# Shaping a minibinder for a Streptomyces anti-anti-sigma factor

The starting design is a helical minibinder of 82 residues that rests its first and third helices against a Streptomyces anti-anti-sigma factor.

Starting binder: QSIYERMFYGELNYEELKEEIEKAKAEYEKAKARGELSEDYLMIKRLNADAMSDYIEEFEDEEEKAELQEMLDDLKEELRNN

Target: MVKRGQTFEEVIPPAVAYSRADGELWVIGLRGHLDPDELDTVEDATEDALVRWTGPLVFDLREVGFCDSSLLNHLLRTARRRNVGIFGGDVTVRRLLELTGADRLLPSHPDLESARAALSTLPRQARP

Computed backbone of the complex, before any changes:
Amino acid sequence: MVKRGQTFEEVIPPAVAYSRADGELWVIGLRGHLDPDELDTVEDATEDALVRWTGPLVFDLREVGFCDSSLLNHLLRTARRRNVGIFGGDVTVRRLLELTGADRLLPSHPDLESARAALSTLPRQARP
Amino acid sequence: QSIYERMFYGELNYEELKEEIEKAKAEYEKAKARGELSEDYLMIKRLNADAMSDYIEEFEDEEEKAELQEMLDDLKEELRNN
Repeated sequence: MVKRGQTFEEVIPPAVAYSRADGELWVIGLRGHLDPDELDTVEDATEDALVRWTGPLVFDLREVGFCDSSLLNHLLRTARRRNVGIFGGDVTVRRLLELTGADRLLPSHPDLESARAALSTLPRQARP
Repeated sequence: QSIYERMFYGELNYEELKEEIEKAKAEYEKAKARGELSEDYLMIKRLNADAMSDYIEEFEDEEEKAELQEMLDDLKEELRNN
């Protein structure tokens, strides 16, 4: 829920910590609990990356406090359009992907360089 | 092969997806009756339902899309209300 015009004394970190090219990858760093309004911001940053970048994308989940079905669905939708990897997700992220059977579609890597190595060997393809 | 892989590769036609929705509703009702609706279970089923809803929008037949979304809406409401 977004409260327009309300002021809170708490610091609210941005949902998208960074989004930029990094060698052959475009890397998008996420943070926070990603409520619906924050997820909209992530979706916008992802679309901007897809317009600017034809190569693989990687999502850095190291600062994500909670990964729910909405975030995972966004990542899986993105994986239909580009080769996508993630790193830094906690054990909950890996467990949910394995339990849903989506782990083969959204590979989880231990770090950025592992993701880079795996994604650099894949053909560049978008899928319908 | 998981339902995600089938949807990811476009391998579900109208009749197969209709069966998957009916199967998902039946499985939910069984789990509900047994008191087995853990938070993990609900998160997985919400993810599946959301993915099916997105996949349905790729069909060309408007009557099939409307029917499938209506069938799925009942399940989505149940999952949201738990």

On binder helix 1, Y4 and F8 cover a patch around target L76 and L105, while E5 pairs with target R104. On helix 3, M43, I44 and L47 meet a hydrophobic surface that includes target L72, L96 and L99. Binder D40, D54 and E58 form salt bridges with target R95, R77 and R80, respectively.

All structures and binding effects here are computed, with none measured in an experiment. Each mutant is made from, and compared with, the baseline, meaning the best design so far. Residues belong to the binder unless marked as the target's.

## 1. E5T/Y9Q/E58K

E5 and E58 pair with target R104 and R80, and Y9 grazes target L105. What happens when all three change?

Result: The mutant is predicted to impair binding severely, and it cannot be placed reliably on the target. Lost salt bridges and a lysine facing arginine are plausible causes, though their effects cannot be separated.

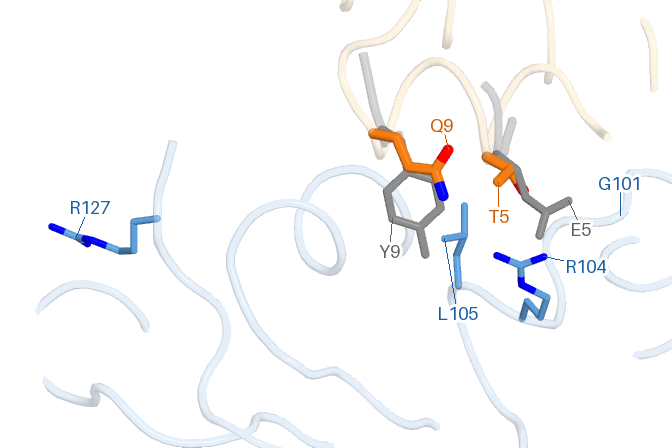
E5T and Y9Q near target R104 and L105, with old side chains gray, new ones orange and target residues blue. Throughout, dashed lines are the polar contacts of just the one model drawn; the text goes by what most predictions agree on, which may be fewer bonds.

## 2. R46K

R46 lightly brushes target S69. Does lysine make a difference?

Result: Predicted binding is essentially unchanged, and the baseline stays. Lysine keeps both the charge and the marginal contact.

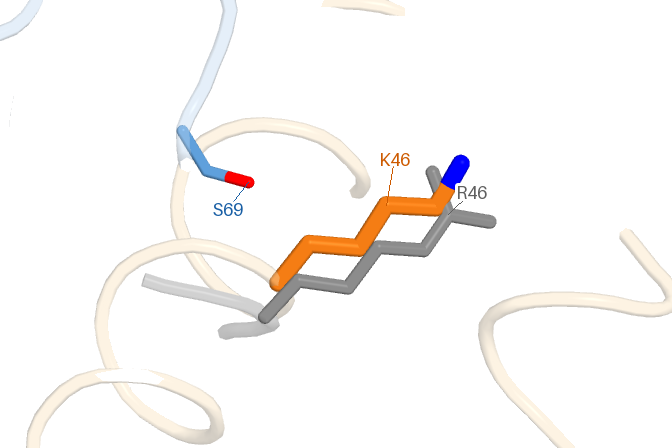
R46K beside target S69.

## 3. F8W/L47Q

F8 lies against target A79, R80 and L105, and L47 against target S69, L72, N73 and T100. How do a larger ring and an amide fare?

Result: The pair is computed to be roughly neutral and is not kept. W8 retains the same partners, while Q47 hydrogen-bonds to target N73 and trades target T100 for L96. Both may be tolerated, or their effects may cancel.

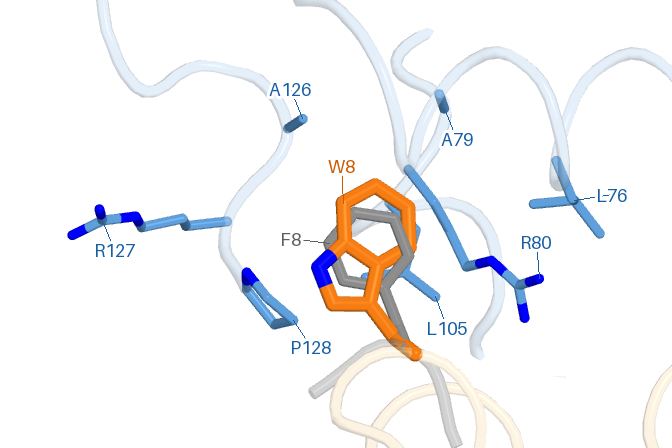
F8W among target A79, R80 and L105.

## 4. Y4A/Y41L

Y4 contacts target L76, T100 and A102, whereas Y41 has no lasting partner on the target. What comes of replacing both tyrosines?

Result: This is predicted to improve binding and becomes the baseline. A4 only skims the target and L41 stays clear, so the contacts do not explain the gain.

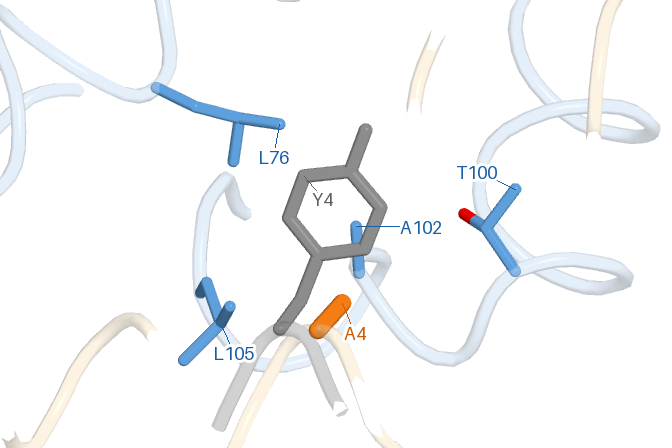
Y4A near target L76, T100 and A102.

## 5. D40L/A51S

D40 forms a salt bridge with target R95, and A51 just reaches target N73. What do leucine and serine do here?

Result: The substitutions are computed to be favorable, and both are carried forward. L40 rests against target R95 and L99, S51 hydrogen-bonds to target N73, and M43 and I44 gain contacts. Broader nonpolar packing may outweigh the salt bridge, but neither substitution is tested alone.

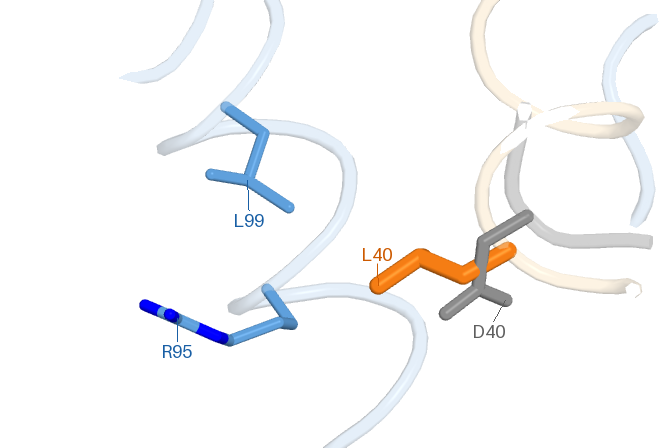
D40L beside target R95 and L99.

## 6. F8Q/L47I

F8 covers target A79, R80 and L105, while L47 sits among target S69, L72, N73, L76 and L96. How do glutamine and isoleucine compare?

Result: They are computed to be highly unfavorable, leaving no dependable bound arrangement. Losing the ring, or putting a β-branched residue in a snug helical site, could be responsible.

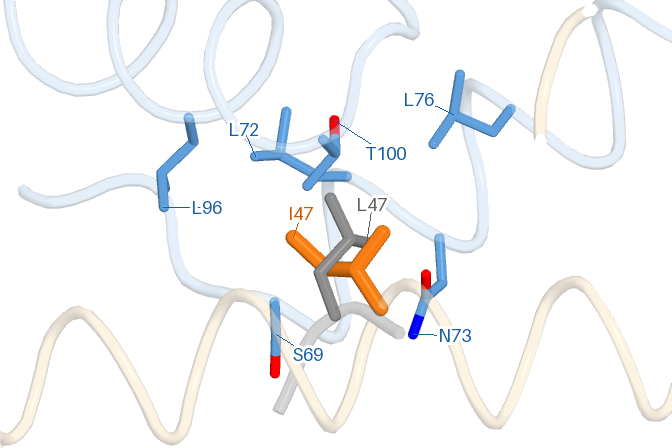
L47I among target L72, N73, L76 and L96.

## 7. S51L/E58Y

S51 hydrogen-bonds to target N73, and E58 pairs with target R80. What if both become larger and less polar?

Result: The mutant is predicted to impair binding greatly. L51 reaches target L76, but Y58 only grazes target R80, and both polar interactions disappear. The missing salt bridge is a reasonable suspect, although L51 may contribute.

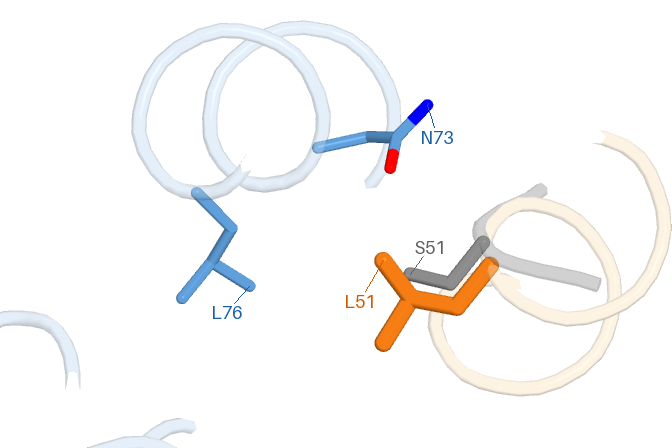
S51L near target N73 and L76.

## 8. F8Y

F8 nestles against target A79, R80 and L105, with a backbone hydrogen bond to that arginine. What does adding a hydroxyl do?

Result: This small addition is computed to be strongly unfavorable. Y8 gains a hydrogen bond to target Q125 but loses the backbone bond and the contact with target A79. The hydroxyl probably shifts how the ring sits.

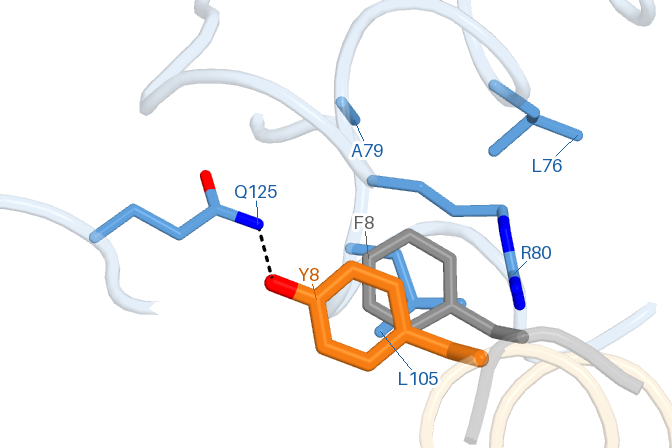
F8Y with target A79, R80, L105 and Q125.

## 9. D54L

D54 hydrogen-bonds to target N73 and forms a salt bridge with target R77. How does leucine fare there?

Result: Leucine is predicted to impair binding sharply. It touches the same residues without either polar bond, and L47 loses contact with target N73 and L76. This spot appears to need polar complementarity beyond simple packing.

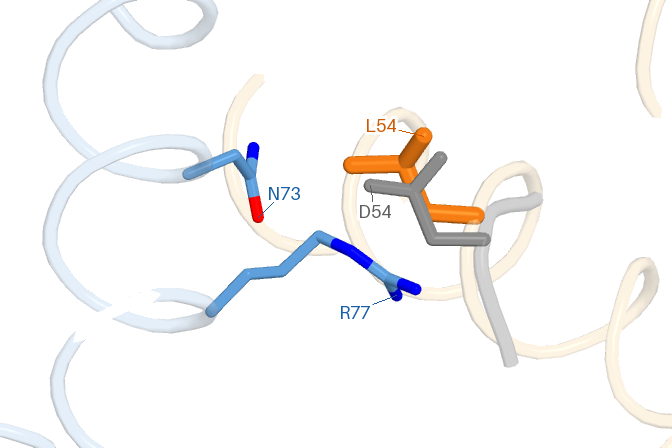
D54L beside target N73 and R77.

## 10. M7Q/E58W

M7 brushes target R80, the salt-bridge partner of E58. What follows from glutamine and tryptophan?

Result: The pair is computed to be very unfavorable, and the binder's placement becomes uncertain. Removing E58 again accompanies a large loss, which suggests its charge matters without isolating it.

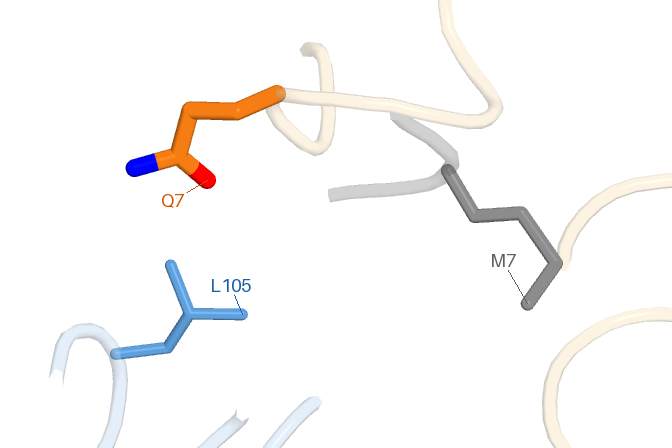
M7Q near target L105, with the mutant laid onto the earlier design's pose.

## 11. F8I/I44R

F8 contacts target A79, R80 and L105, and I44 contacts target L96, L99 and T100. What is the effect of isoleucine and arginine?

Result: Together they are predicted to impair binding severely, with no trustworthy model of the complex. Plausibly, isoleucine cannot fill the ring's space, or arginine's charge is poorly accommodated among leucines.

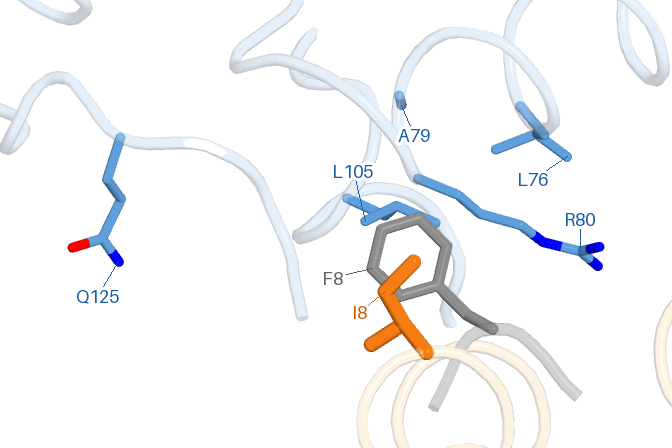
F8I among target A79, R80 and L105.

## 12. D50L

D50 hydrogen-bonds to target S69 and touches target N73. What happens when this aspartate becomes leucine?

Result: The substitution is predicted to improve binding and joins the baseline. L50 lies against both residues, while M43 gains contact with target F66 and a backbone hydrogen bond to target S69. Unlike D54, D50 has no salt bridge to the target, so leucine may avoid the cost of burying an unpaired charge.

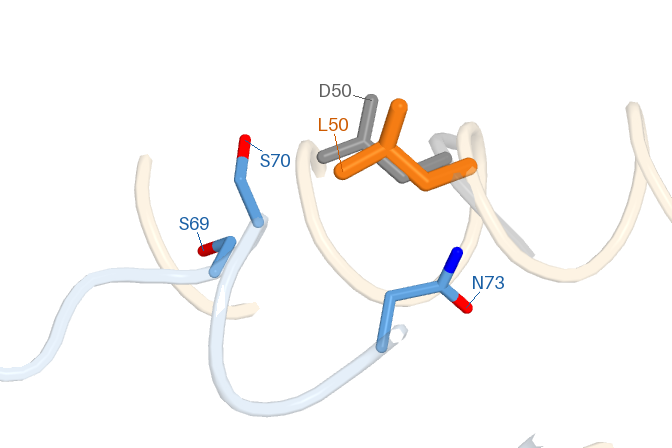
D50L beside target S69, S70 and N73.

## 13. A49G

A49 makes no sustained contact with the target. Does removing its methyl group matter?

Result: Glycine is computed to be strongly unfavorable. It also stays off the target, but M43 loses its backbone bond to target S69 and its contact with target T92. Glycine's flexibility likely destabilizes helix 3, which presents much of the interface.

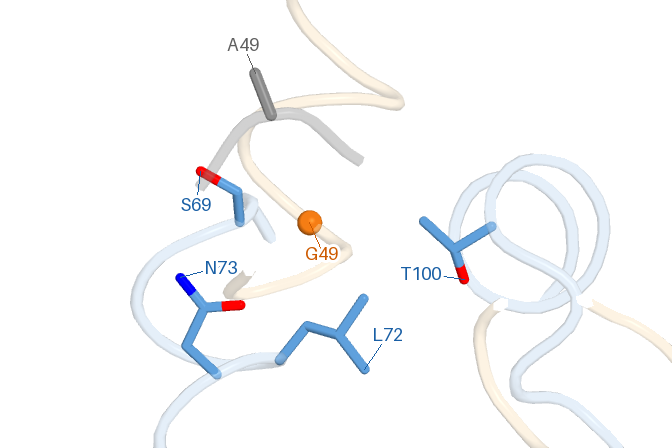
A49G with target S69, L72, N73 and T100, the old binder laid onto the new pose.

## 14. N48I/S51M/K76M

N48 skims target T100, S51 hydrogen-bonds to target N73, and K76 on helix 4 lies off the interface. How do three nonpolar replacements fare?

Result: The combination is computed to be favorable and becomes the baseline. I48 settles against target T100, M51 exchanges the hydrogen bond for contact with target L76, and M76 stays clear. Added hydrophobic packing probably helps, though no single substitution can be credited.

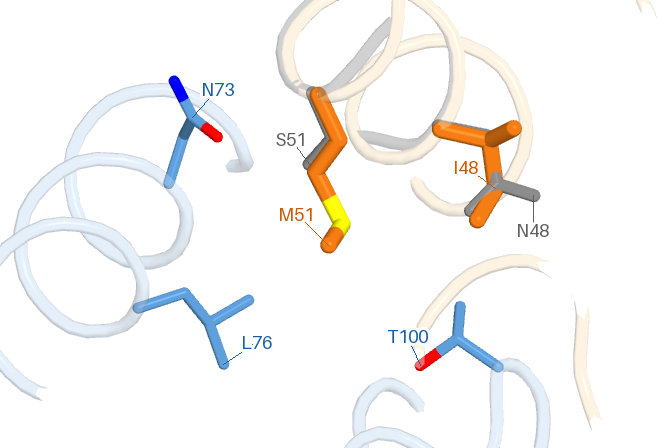
S51M and N48I near target N73, L76 and T100.

## 15. L50D/M51S

L50 covers target S69, S70 and N73, and M51 meets target L76. What if both return to their previous identities?

Result: Reverting them is predicted to impair binding greatly. S51 regains its bond to target N73, but D50 makes only glancing contact and M43 loses its backbone bond to target S69. This stretch seems to prefer nonpolar coverage.

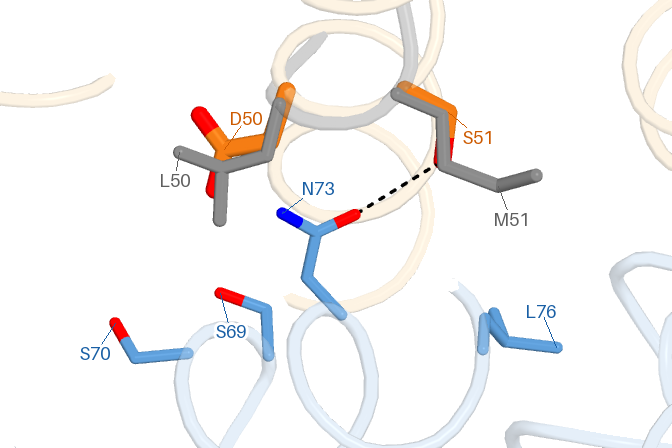
L50D and M51S with target S69, S70, N73 and L76.

## 16. F8D

F8 sits against target A79, L105 and the positively charged R80. How does an acid do in its place?

Result: Aspartate is computed to be highly unfavorable. It forms a salt bridge with target R80 and still touches target L105, but loses the backbone bond and target A79. Charge pairing apparently cannot replace the ring's fit.

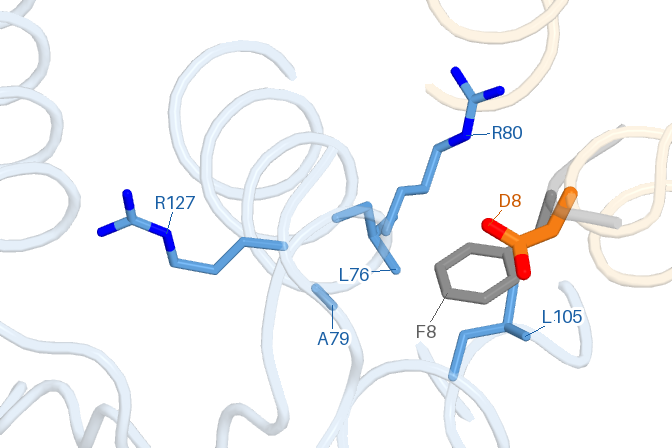
F8D among target A79, R80 and L105.

## 17. R46E

R46 has only a faint contact with target S69. What does reversing its charge do?

Result: Predicted binding hardly moves, so the baseline stands. E46 makes fuller contact with target S69, but as with lysine, this peripheral position seems tolerant.

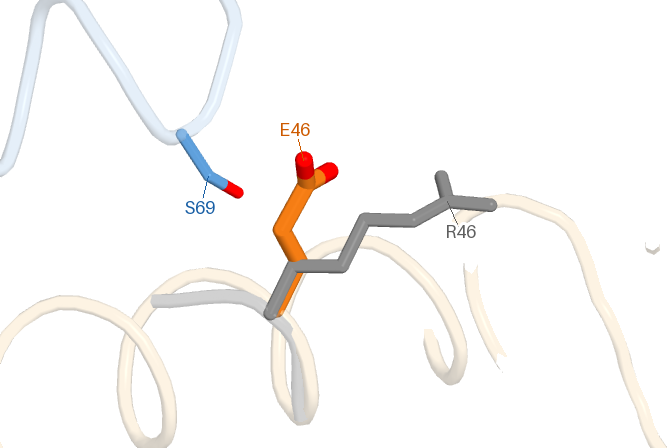
R46E beside target S69.

## 18. E70K/L72V

Binder E70 and L72 lie on helix 4, with no persistent target contact. Do a charge reversal and a smaller side chain register?

Result: The mutant is computed to be about neutral and is not adopted. Neither new residue engages the target, which probably explains why.

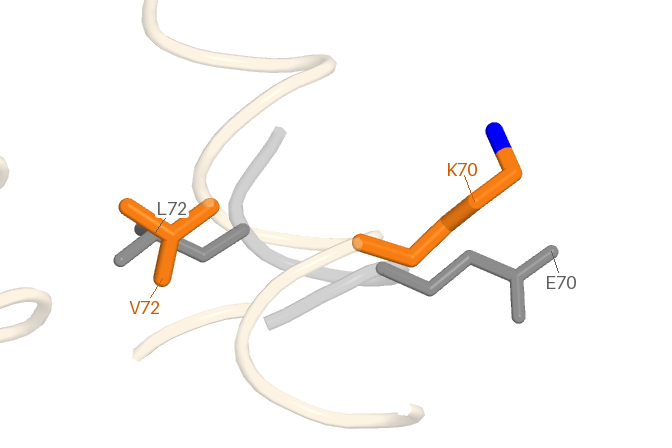
E70K and L72V on the binder, with no target residue close enough to draw.

## 19. L47F/D54S/L72V

L47 contacts target L72, N73, L76 and L96, D54 bonds to target N73 and R77, and binder L72 is off the interface. What is the net effect of changing all three?

Result: The mutant is predicted to impair binding and is set aside. F47 additionally reaches target S69, T100 and A102, but S54 loses both polar bonds, and V72 stays clear. Given D54L, losing the aspartate is the likeliest cause, though the larger ring may also cost something.

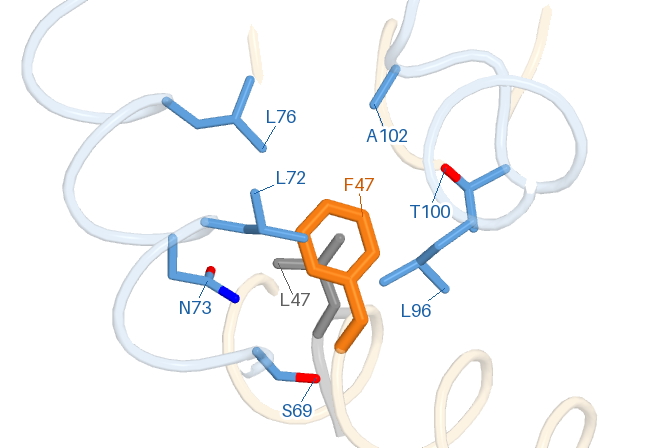
L47F among target L72, N73, L76, L96 and T100.

## The final design

The best design is mutant 14, which carries Y4A/D40L/Y41L/N48I/D50L/A51M/K76M relative to the start. Together these substitutions are predicted to improve binding greatly, and the interface is modelled with confidence.

Final binder: QSIAERMFYGELNYEELKEEIEKAKAEYEKAKARGELSELLLMIKRLIALMMSDYIEEFEDEEEKAELQEMLDDLMEELRNN

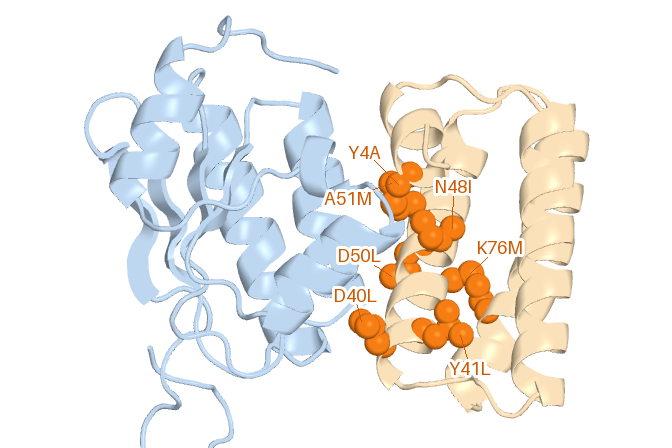
The final complex, with the target pale blue, the binder pale orange and side chains that differ from the start as orange spheres.

## What this target wants

The predictions favor a broad nonpolar face on helix 3. L40, M43, I44 and I48 cover target T92, L96, L99 and T100, while L47, L50 and M51 cover the target helix from S69 to L76. On helix 1, they favor phenylalanine at position 8, against target A79, R80 and L105. Tryptophan is tolerated there alongside L47Q, and alanine suffices at position 4.

Acids are favored opposite several target arginines. The case is clearest for D54 with target R77. E58 with target R80 and E5 with target R104 also look worth keeping, though they change only in combinations. Position 46 accepts either charge.

The predictions argue against tyrosine or aspartate at position 8, removing the acid at 54, and glycine within helix 3 at 49. Less directly, they discourage nonaromatic residues at 8, a charge at 44, and small polar residues at 50 and 51 together.